# Fitting a minibinder to a DUF2313 domain-containing protein

How can a small protein cover a surface where oily and charged groups lie side by side? Burying hydrocarbon usually pays, but a polar group stripped of water needs a new partner. This is the problem posed by a largely helical site on our target, a DUF2313 domain-containing protein from Alphaproteobacteria.

Target sequence: MTGFDPDRSGEDEIARLLDEIPLLFKARAFAESLNDPAFFSRLGERLDVREQALARAYLDGLGFPEGEPALLGSWEDAVGVAETLDQNPAAWEAEEMLRAALTARVLERLDEEALNAAYALVQSRIGEHARDAAEASAAMDDMYDEDVVNAAAGGLVQAAHGAVLVLLAEAEDEDPPHPFLARWRLFVRGRWPVAVSGASYNIL

Starting binder, 73 residues: MRRRLTDEEVLAAQREVVREFRARGLPVGAFEAELMFFFFFARDFGGLSSPEEVMRFARVLLRFQYGIFRRRR

This is the structural model for those sequences.
């Protein structure tokens, strides 16, 4: 906990650390691309072959080989899934185990302060875009609940954090892709992978 | 005009979520640092102006993704 200063911008911290930790150039390059995608632009469309493969990679990598992608049709359907979900300790435990493994690999090369700087940089670059895109998409579907809009945007930011963690762990070339990169790529394609519930990976 | 929460207010909300994870027996070690940034997202970009709003947002998000913080019965 010590050493973290949440009031510092991620760019200021990254700039200071780049002279010491060249791996952080990957985080900076990733962050510079974060406003290029049209987030939330293809919600409700049929999943194409590449999106089905990304969903499969996510499910298999979390340990749910019997899971299937399930298309949601609207923002209201996403709320319905969230309101009916029970706690899924197996899904949470799988994600935490993956996060811990990636974090351990990253910390072999840089310290915790540098990793936190990368997270802060990603968040500072994508946060406004994520919020604006989610709000605009939700409004087109008559969804004005601020908590729901913020939950979609927050999910996107978390996916970006997961992706930068994969990059810093030098795991981006895995085939099939690491689950956190697969989830990120679904967001990049304009989808919203909402949650795994039962046998379904619910994707709007 | 929205007020900016202090870091201590954001971190108090984060500590509440960590406490709830632990009470449910859920591992939170690696996620704890990322969760801190998640709450700073809520402050900086989510339009939230009180610790209670940040906590509500966090509970809604975690329900969306993981089914965590379902209503008690």
């Amino acid at each position: 906990m010590t050493g973290f200063d949440p009031d510092r911008s991620g760019e200021d911290e990254i700039a200071r650390l780049l002279d010491e930790i060249p791996l952080l150039f990957k985080a900076r390059a990733f962050a510079e691309s974060l406003n290029d995608p049209a987030f939330f632009s293809r919600l409700g469309e049929r999943l194409d072959v590449r999106e089905q493969a990304l969903a499969r990679a996510y499910l298999d990598g979390l340990g749910f080989p019997e899971g299937e992608p399930a298309l949601l049709g609207s923002w209201e359907d996403a709320v319905g899934v969230a309101e009916t979900l029970d706690q899924n300790p197996a899904a949470w435990e799988a994600e935490e185990m993956l996060r811990a493994a990636l974090t351990a690999r990253v910390l072999e090369r840089l310290d915790e302060e540098a990793l936190n700087a990368a997270y802060a940089l990603v968040q500072s670059r994508i946060g406004e875009h994520a919020r604006d895109a989610a709000e605009a998409s939700a409004a087109m579907d008559d969804m004005y609940d601020e908590d729901v809009v913020n939950a979609a945007a927050g999910g996107l930011v978390q996916a970006a954090h997961g992706a930068v963690l994969v990059l810093l762990a030098e795991a981006e070339d895995e085939d099939p892709p690491h689950p956190f990169l697969a989830r990120w790529r679904l967001f990049v394609r304009g989808r919203w992978p909402v949650a795994v519930s039962g046998a379904s990976y619910n994707i709007l | 005009m929205r007020r900016r929460l202090t870091d201590e207010e954001v971190l108090a909300a984060q500590r509440e979520v960590v406490r709830e994870f632990r009470a449910r027996g859920l591992p939170v070690g690696a996620f704890e640092a990322e969760l801190m940034f998640f709450f700073f997202f809520a402050r900086d970009f989510g339009g939230l102006s009180s610790p209670e709003e940040v906590m509500r947002f966090a509970r809604v998000l975690l329900r969306f993704q993981y089914g965590i913080f379902r209503r008690r019965r």

All structures and outcomes here are computed, so treat them as plausible predictions that no experiment has checked. Each mutant of the binder is compared with the working design, the best one so far.

## Around target Trp92 and Gln87

Q: What does adding a hydroxyl through F31Y do?

A: It is computed to be neutral. Either ring rests against target Trp92 and Arg99, and a backbone hydrogen bond to target Glu96 disappears without evident cost.

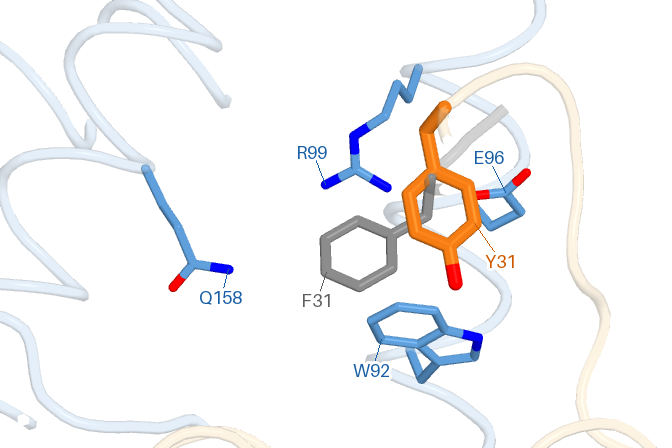
F31Y beside target Trp92, Glu96 and Arg99, with the old side chain gray, the new one orange and target residues blue. Each close-up shows one of several predicted models, with close polar atoms joined by dashes; some don't hold up in repeat predictions, and the text doesn't count them.

Q: And shortening an arginine with R24S?

A: The calculation is indifferent. Serine gives up the hydrogen bond to target Gln87, suggesting that this bond contributes little.

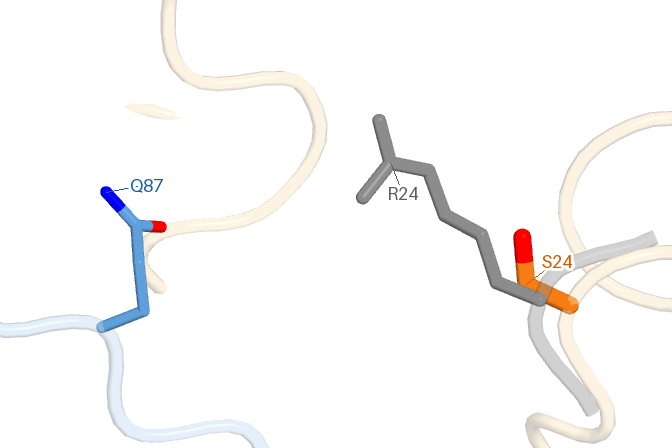
R24S near target Gln87.

## The binder's second and third helices

Q: How does R24V+F45I+F64V+Y66R fare?

A: It is disfavored by the calculation. Binder Phe64 sits among hydrophobic target residues, including Val79, Val148 and Trp192, while valine finds no lasting partner. Binder Arg66 loses tyrosine's hydrogen bonds to target Asn88 and Glu95 and its contact with Trp92. These losses are plausible causes, but no mutation is isolated.

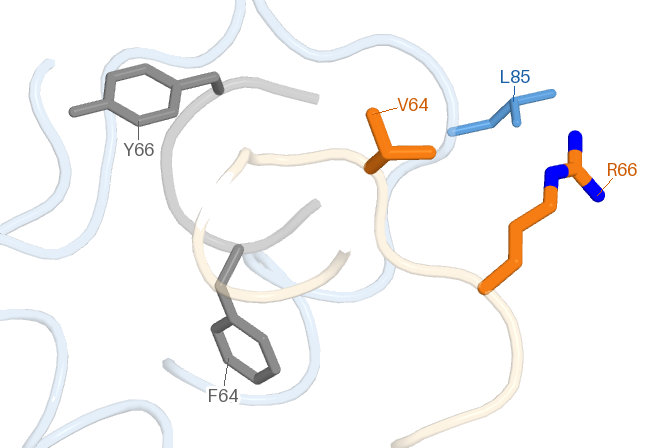
F64V and Y66R near target Leu85, with the old binder laid onto the new pose.

Q: What if Q65E introduces a charge?

A: The computed result is a tie. A salt bridge with target Arg183 replaces a hydrogen bond to target Gln158, apparently an even trade.

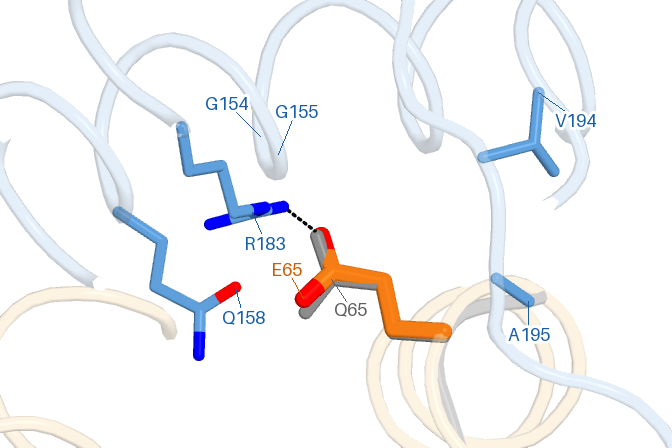
Q65E with target Gln158 and Arg183.

Q: What comes of A30N?

A: It is neither favored nor disfavored. Asparagine reaches target Thr103 but loses the backbone hydrogen bond to Glu96. The start remains our working design.

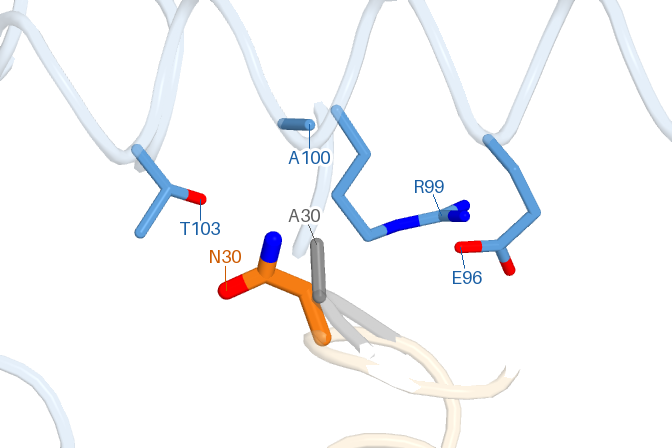
A30N among target Glu96, Arg99, Ala100 and Thr103.

Q: What happens when G46L adds a side chain?

A: It is strongly favored by the calculation and becomes the working design. Glycine offers a backbone hydrogen bond to target Asn150; leucine instead lies against Asn150 and Arg131. Added surface burial may explain the gain, as may leucine's greater preference for a helix.

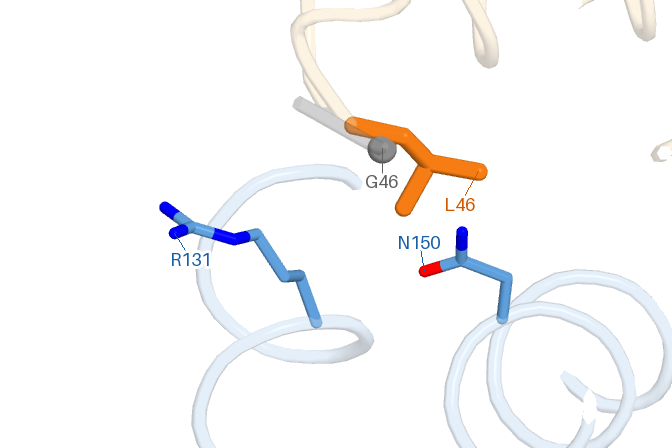
G46L beside target Arg131 and Asn150.

Q: Next door, how is F45N received?

A: It is computed to make no real difference. The ring spans target Ser124, Gly127 and Glu128. Asparagine keeps only Gly127, but a hydrogen bond to that residue's backbone may compensate.

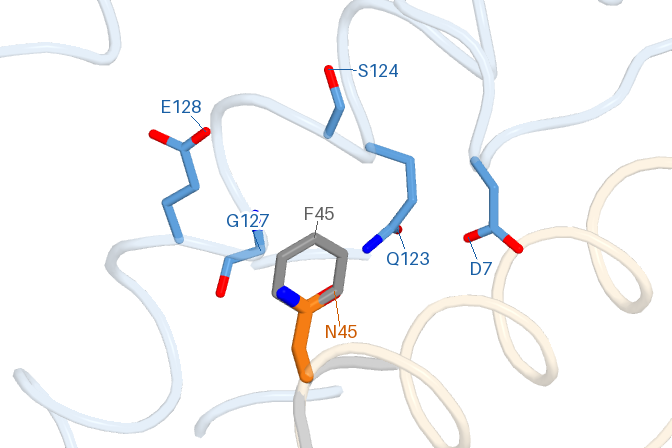
F45N with target Ser124, Gly127 and Glu128.

Q: One helical turn earlier, what does F41M do?

A: This mutation is computed to be unfavorable. Phenylalanine meets target Gln123, Gly127, Ala153 and Val157, whereas methionine retains only Val157. Both are hydrophobic, so the broad ring's shape probably matters.

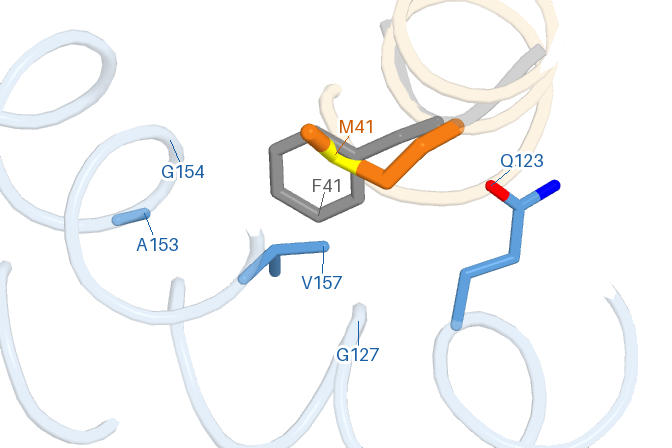
F41M among target Gln123, Gly127, Ala153 and Val157.

## Around target Arg99 and Tyr119

Q: What about exchanging a ring for an amide with F31Q?

A: The calculation disfavors it. Glutamine preserves the contacts with target Trp92, Glu96 and Arg99, so these do not explain the result. Elsewhere, binder Tyr66 loses a hydrogen bond to target Gln158, which may contribute.

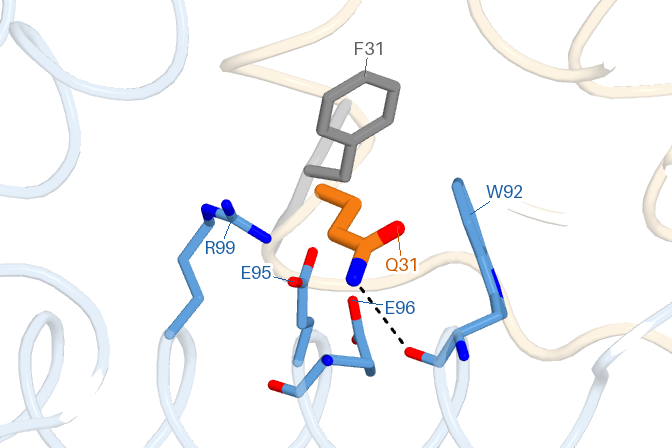
F31Q beside target Trp92, Glu96 and Arg99.

Q: How does the longer side chain of A33R fare?

A: It is computed to be favorable and is carried forward. Alanine only grazes target Asn116. Arginine hydrogen-bonds to it, forms a salt bridge with target Glu112 and lies along Leu115 and Tyr119. Its charged tip, its hydrocarbon stem or both could help.

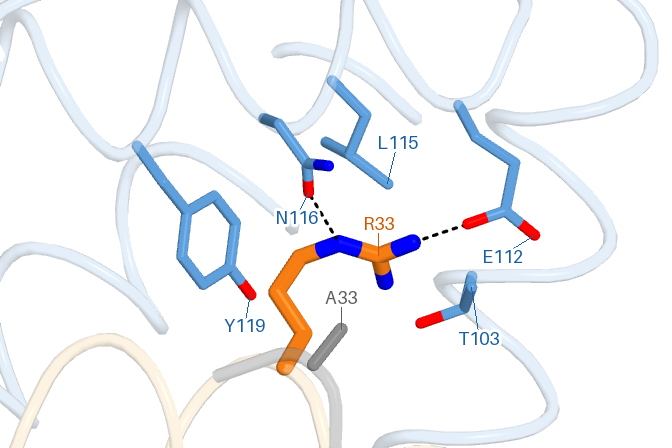
A33R with target Glu112, Leu115, Asn116 and Tyr119.

Q: What follows from F37M?

A: The mutant is disfavored by the calculation. Methionine keeps target Asn116, Tyr119 and His161 and adds Phe4, but loses the ring's packing against Ala120 and Gln123. A flexible chain presumably covers this patch less well.

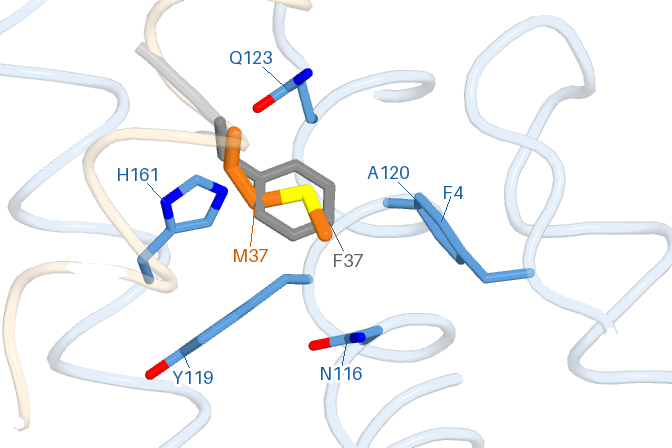
F37M among target Phe4, Tyr119, Ala120 and Gln123.

Q: Suppose E34Q removes a charge?

A: The calculation shows no preference. A salt bridge with target Arg99 and a hydrogen bond to Gln158 give way to a hydrogen bond with His161. The charge seems dispensable.

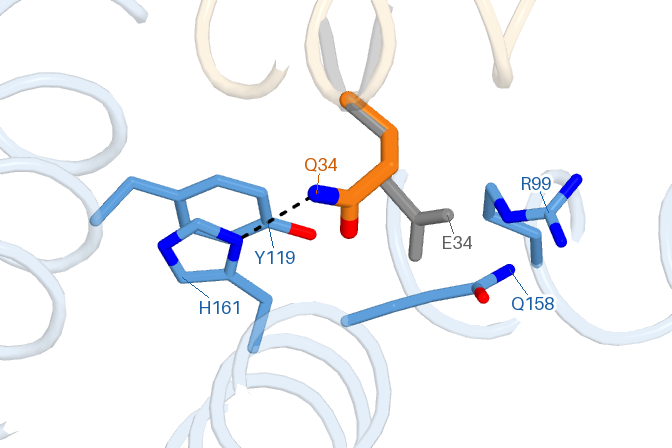
E34Q near target Arg99, Gln158 and His161.

Q: Back at binder position 31, what does F31S do?

A: It is computed to be neutral, and Phe31 stays. Serine still touches target Trp92 and Arg99 and adds a hydrogen bond to Glu96. Losing the ring therefore seems insufficient to explain the glutamine result, although the working design has changed in between.

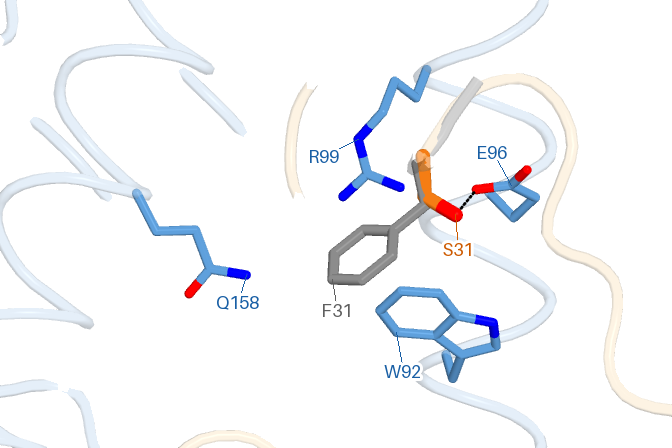
F31S beside target Trp92, Glu96 and Arg99.

## Across the helices and flanking loops

Q: What is the joint effect of F21L+R33M+F38Q+F57Y?

A: The set is favored by the calculation and becomes the working design. Binder Met33 keeps target Leu115 and Tyr119 without arginine's polar bonds. Binder Gln38 trades contact with target Gln158 for a hydrogen bond to the backbone of target Gly154. Binder Leu21 and Tyr57 still meet target Trp92 and Asn150, respectively. No single mutation can take the credit.

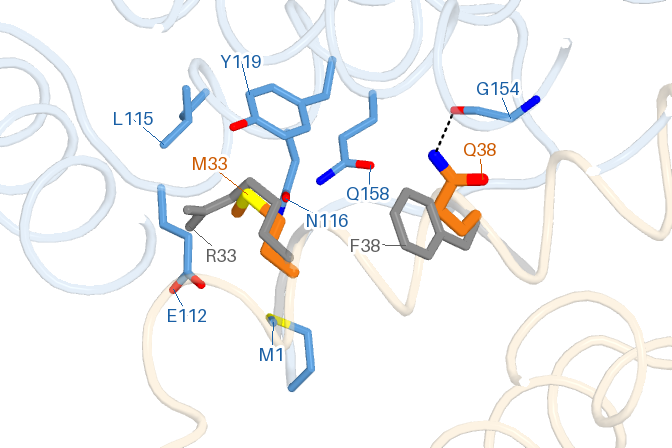
R33M and F38Q with target Leu115, Tyr119, Gly154 and Gln158.

Q: How does E34Q behave in this new setting?

A: Again it is computed to be neutral. Glutamate hydrogen-bonds to target His161, while glutamine bonds to target Arg99 and Tyr119. Alternative polar partners may explain the tolerance.

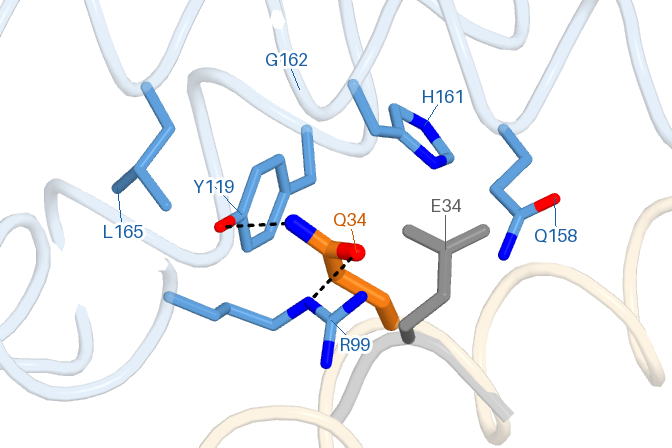
E34Q near target Arg99, Tyr119 and His161.

Q: In the binder's tail, what does R70G change?

A: The calculation rates it about the same. Glycine loses a salt bridge with target Asp86 and contact with Glu83. Ion pairs on a loop may be worth little when water competes for them.

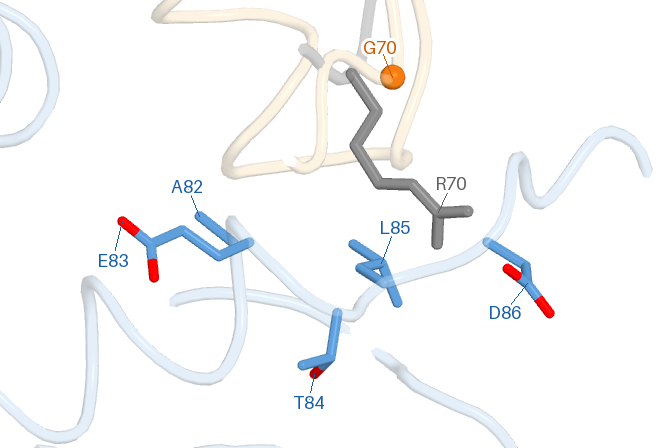
R70G beside target Glu83 and Asp86.

Q: Where does L26Y+A30H+L61K+R63W land?

A: It is computed to be level with the working design, which stays. Binder Tyr26 keeps leucine's partners, and His30 reaches target Thr103 but loses the backbone bond to target Glu96. Binder Lys61 hydrogen-bonds to target Gln158, and binder Trp63 to the backbone of target Ala82. New contacts need not bring a net gain.

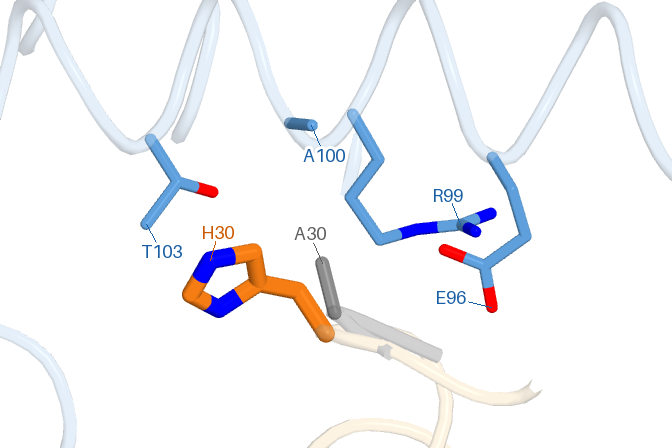
A30H among target Glu96, Arg99, Ala100 and Thr103.

Q: And F31P+E34D+F45R+Y57I?

A: This combination is strongly disfavored by the calculation. Binder Pro31 loses target Trp92, and binder positions 30 and 31 both lose their backbone bonds to target Glu96. Binder Asp34 leaves target Gln158 and His161, binder Arg45 leaves target Gln123 and Glu128, and binder Ile57 only brushes target Asn150. Proline, which lacks a backbone NH, is a reasonable suspect, but the effects cannot be separated.

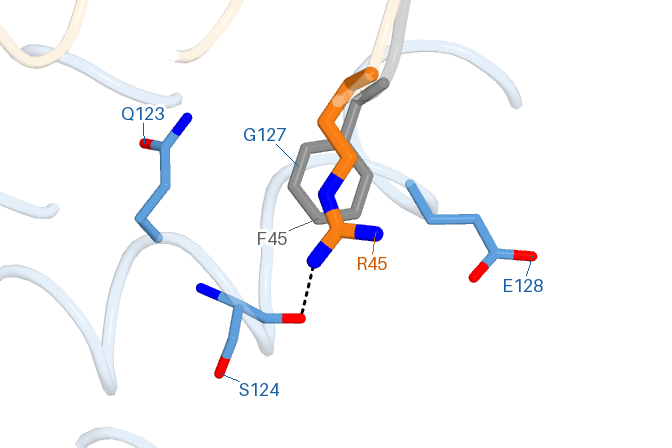
F45R with target Gln123, Ser124, Gly127 and Glu128.

## The whole interface

The best design overall carries F21L+A33M+F38Q+G46L+F57Y and is strongly favored over the start by the calculation.

Final sequence: MRRRLTDEEVLAAQREVVRELRARGLPVGAFEMELMFQFFFARDFLGLSSPEEVMRYARVLLRFQYGIFRRRR

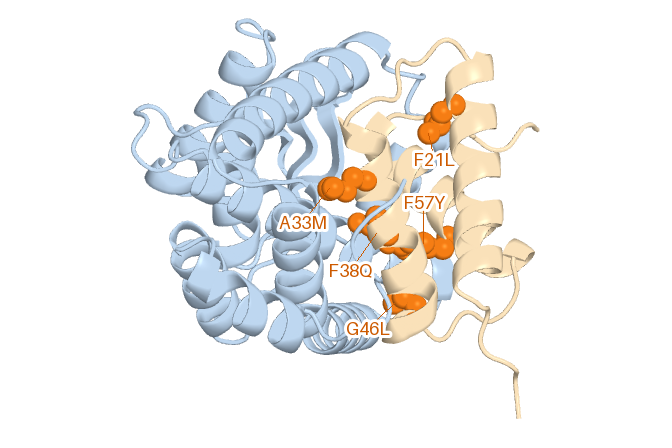
The final complex, with the target pale blue, the binder pale orange and side chains that differ from the start as orange spheres.

What, then, does this target want? The predictions favor broad packing along the binder's second helix: phenylalanines at 37 and 41, leucine over glycine at 46, and a long side chain at 33 reaching target Leu115 and Tyr119. Binder Leu21, Met33, Gln38 and Tyr57 are supported only as a set. Combined mutants also suggest keeping binder Phe64 in its hydrophobic pocket, binder Tyr66 beside target Trp92, and a backbone able to bond to target Glu96.

The predictions tolerate the single mutations tried at binder positions 24, 30, 34, 45, 65 and 70, including some that remove salt bridges. They argue against methionine at 37 or 41, glutamine at 31 and, less certainly, proline at 31.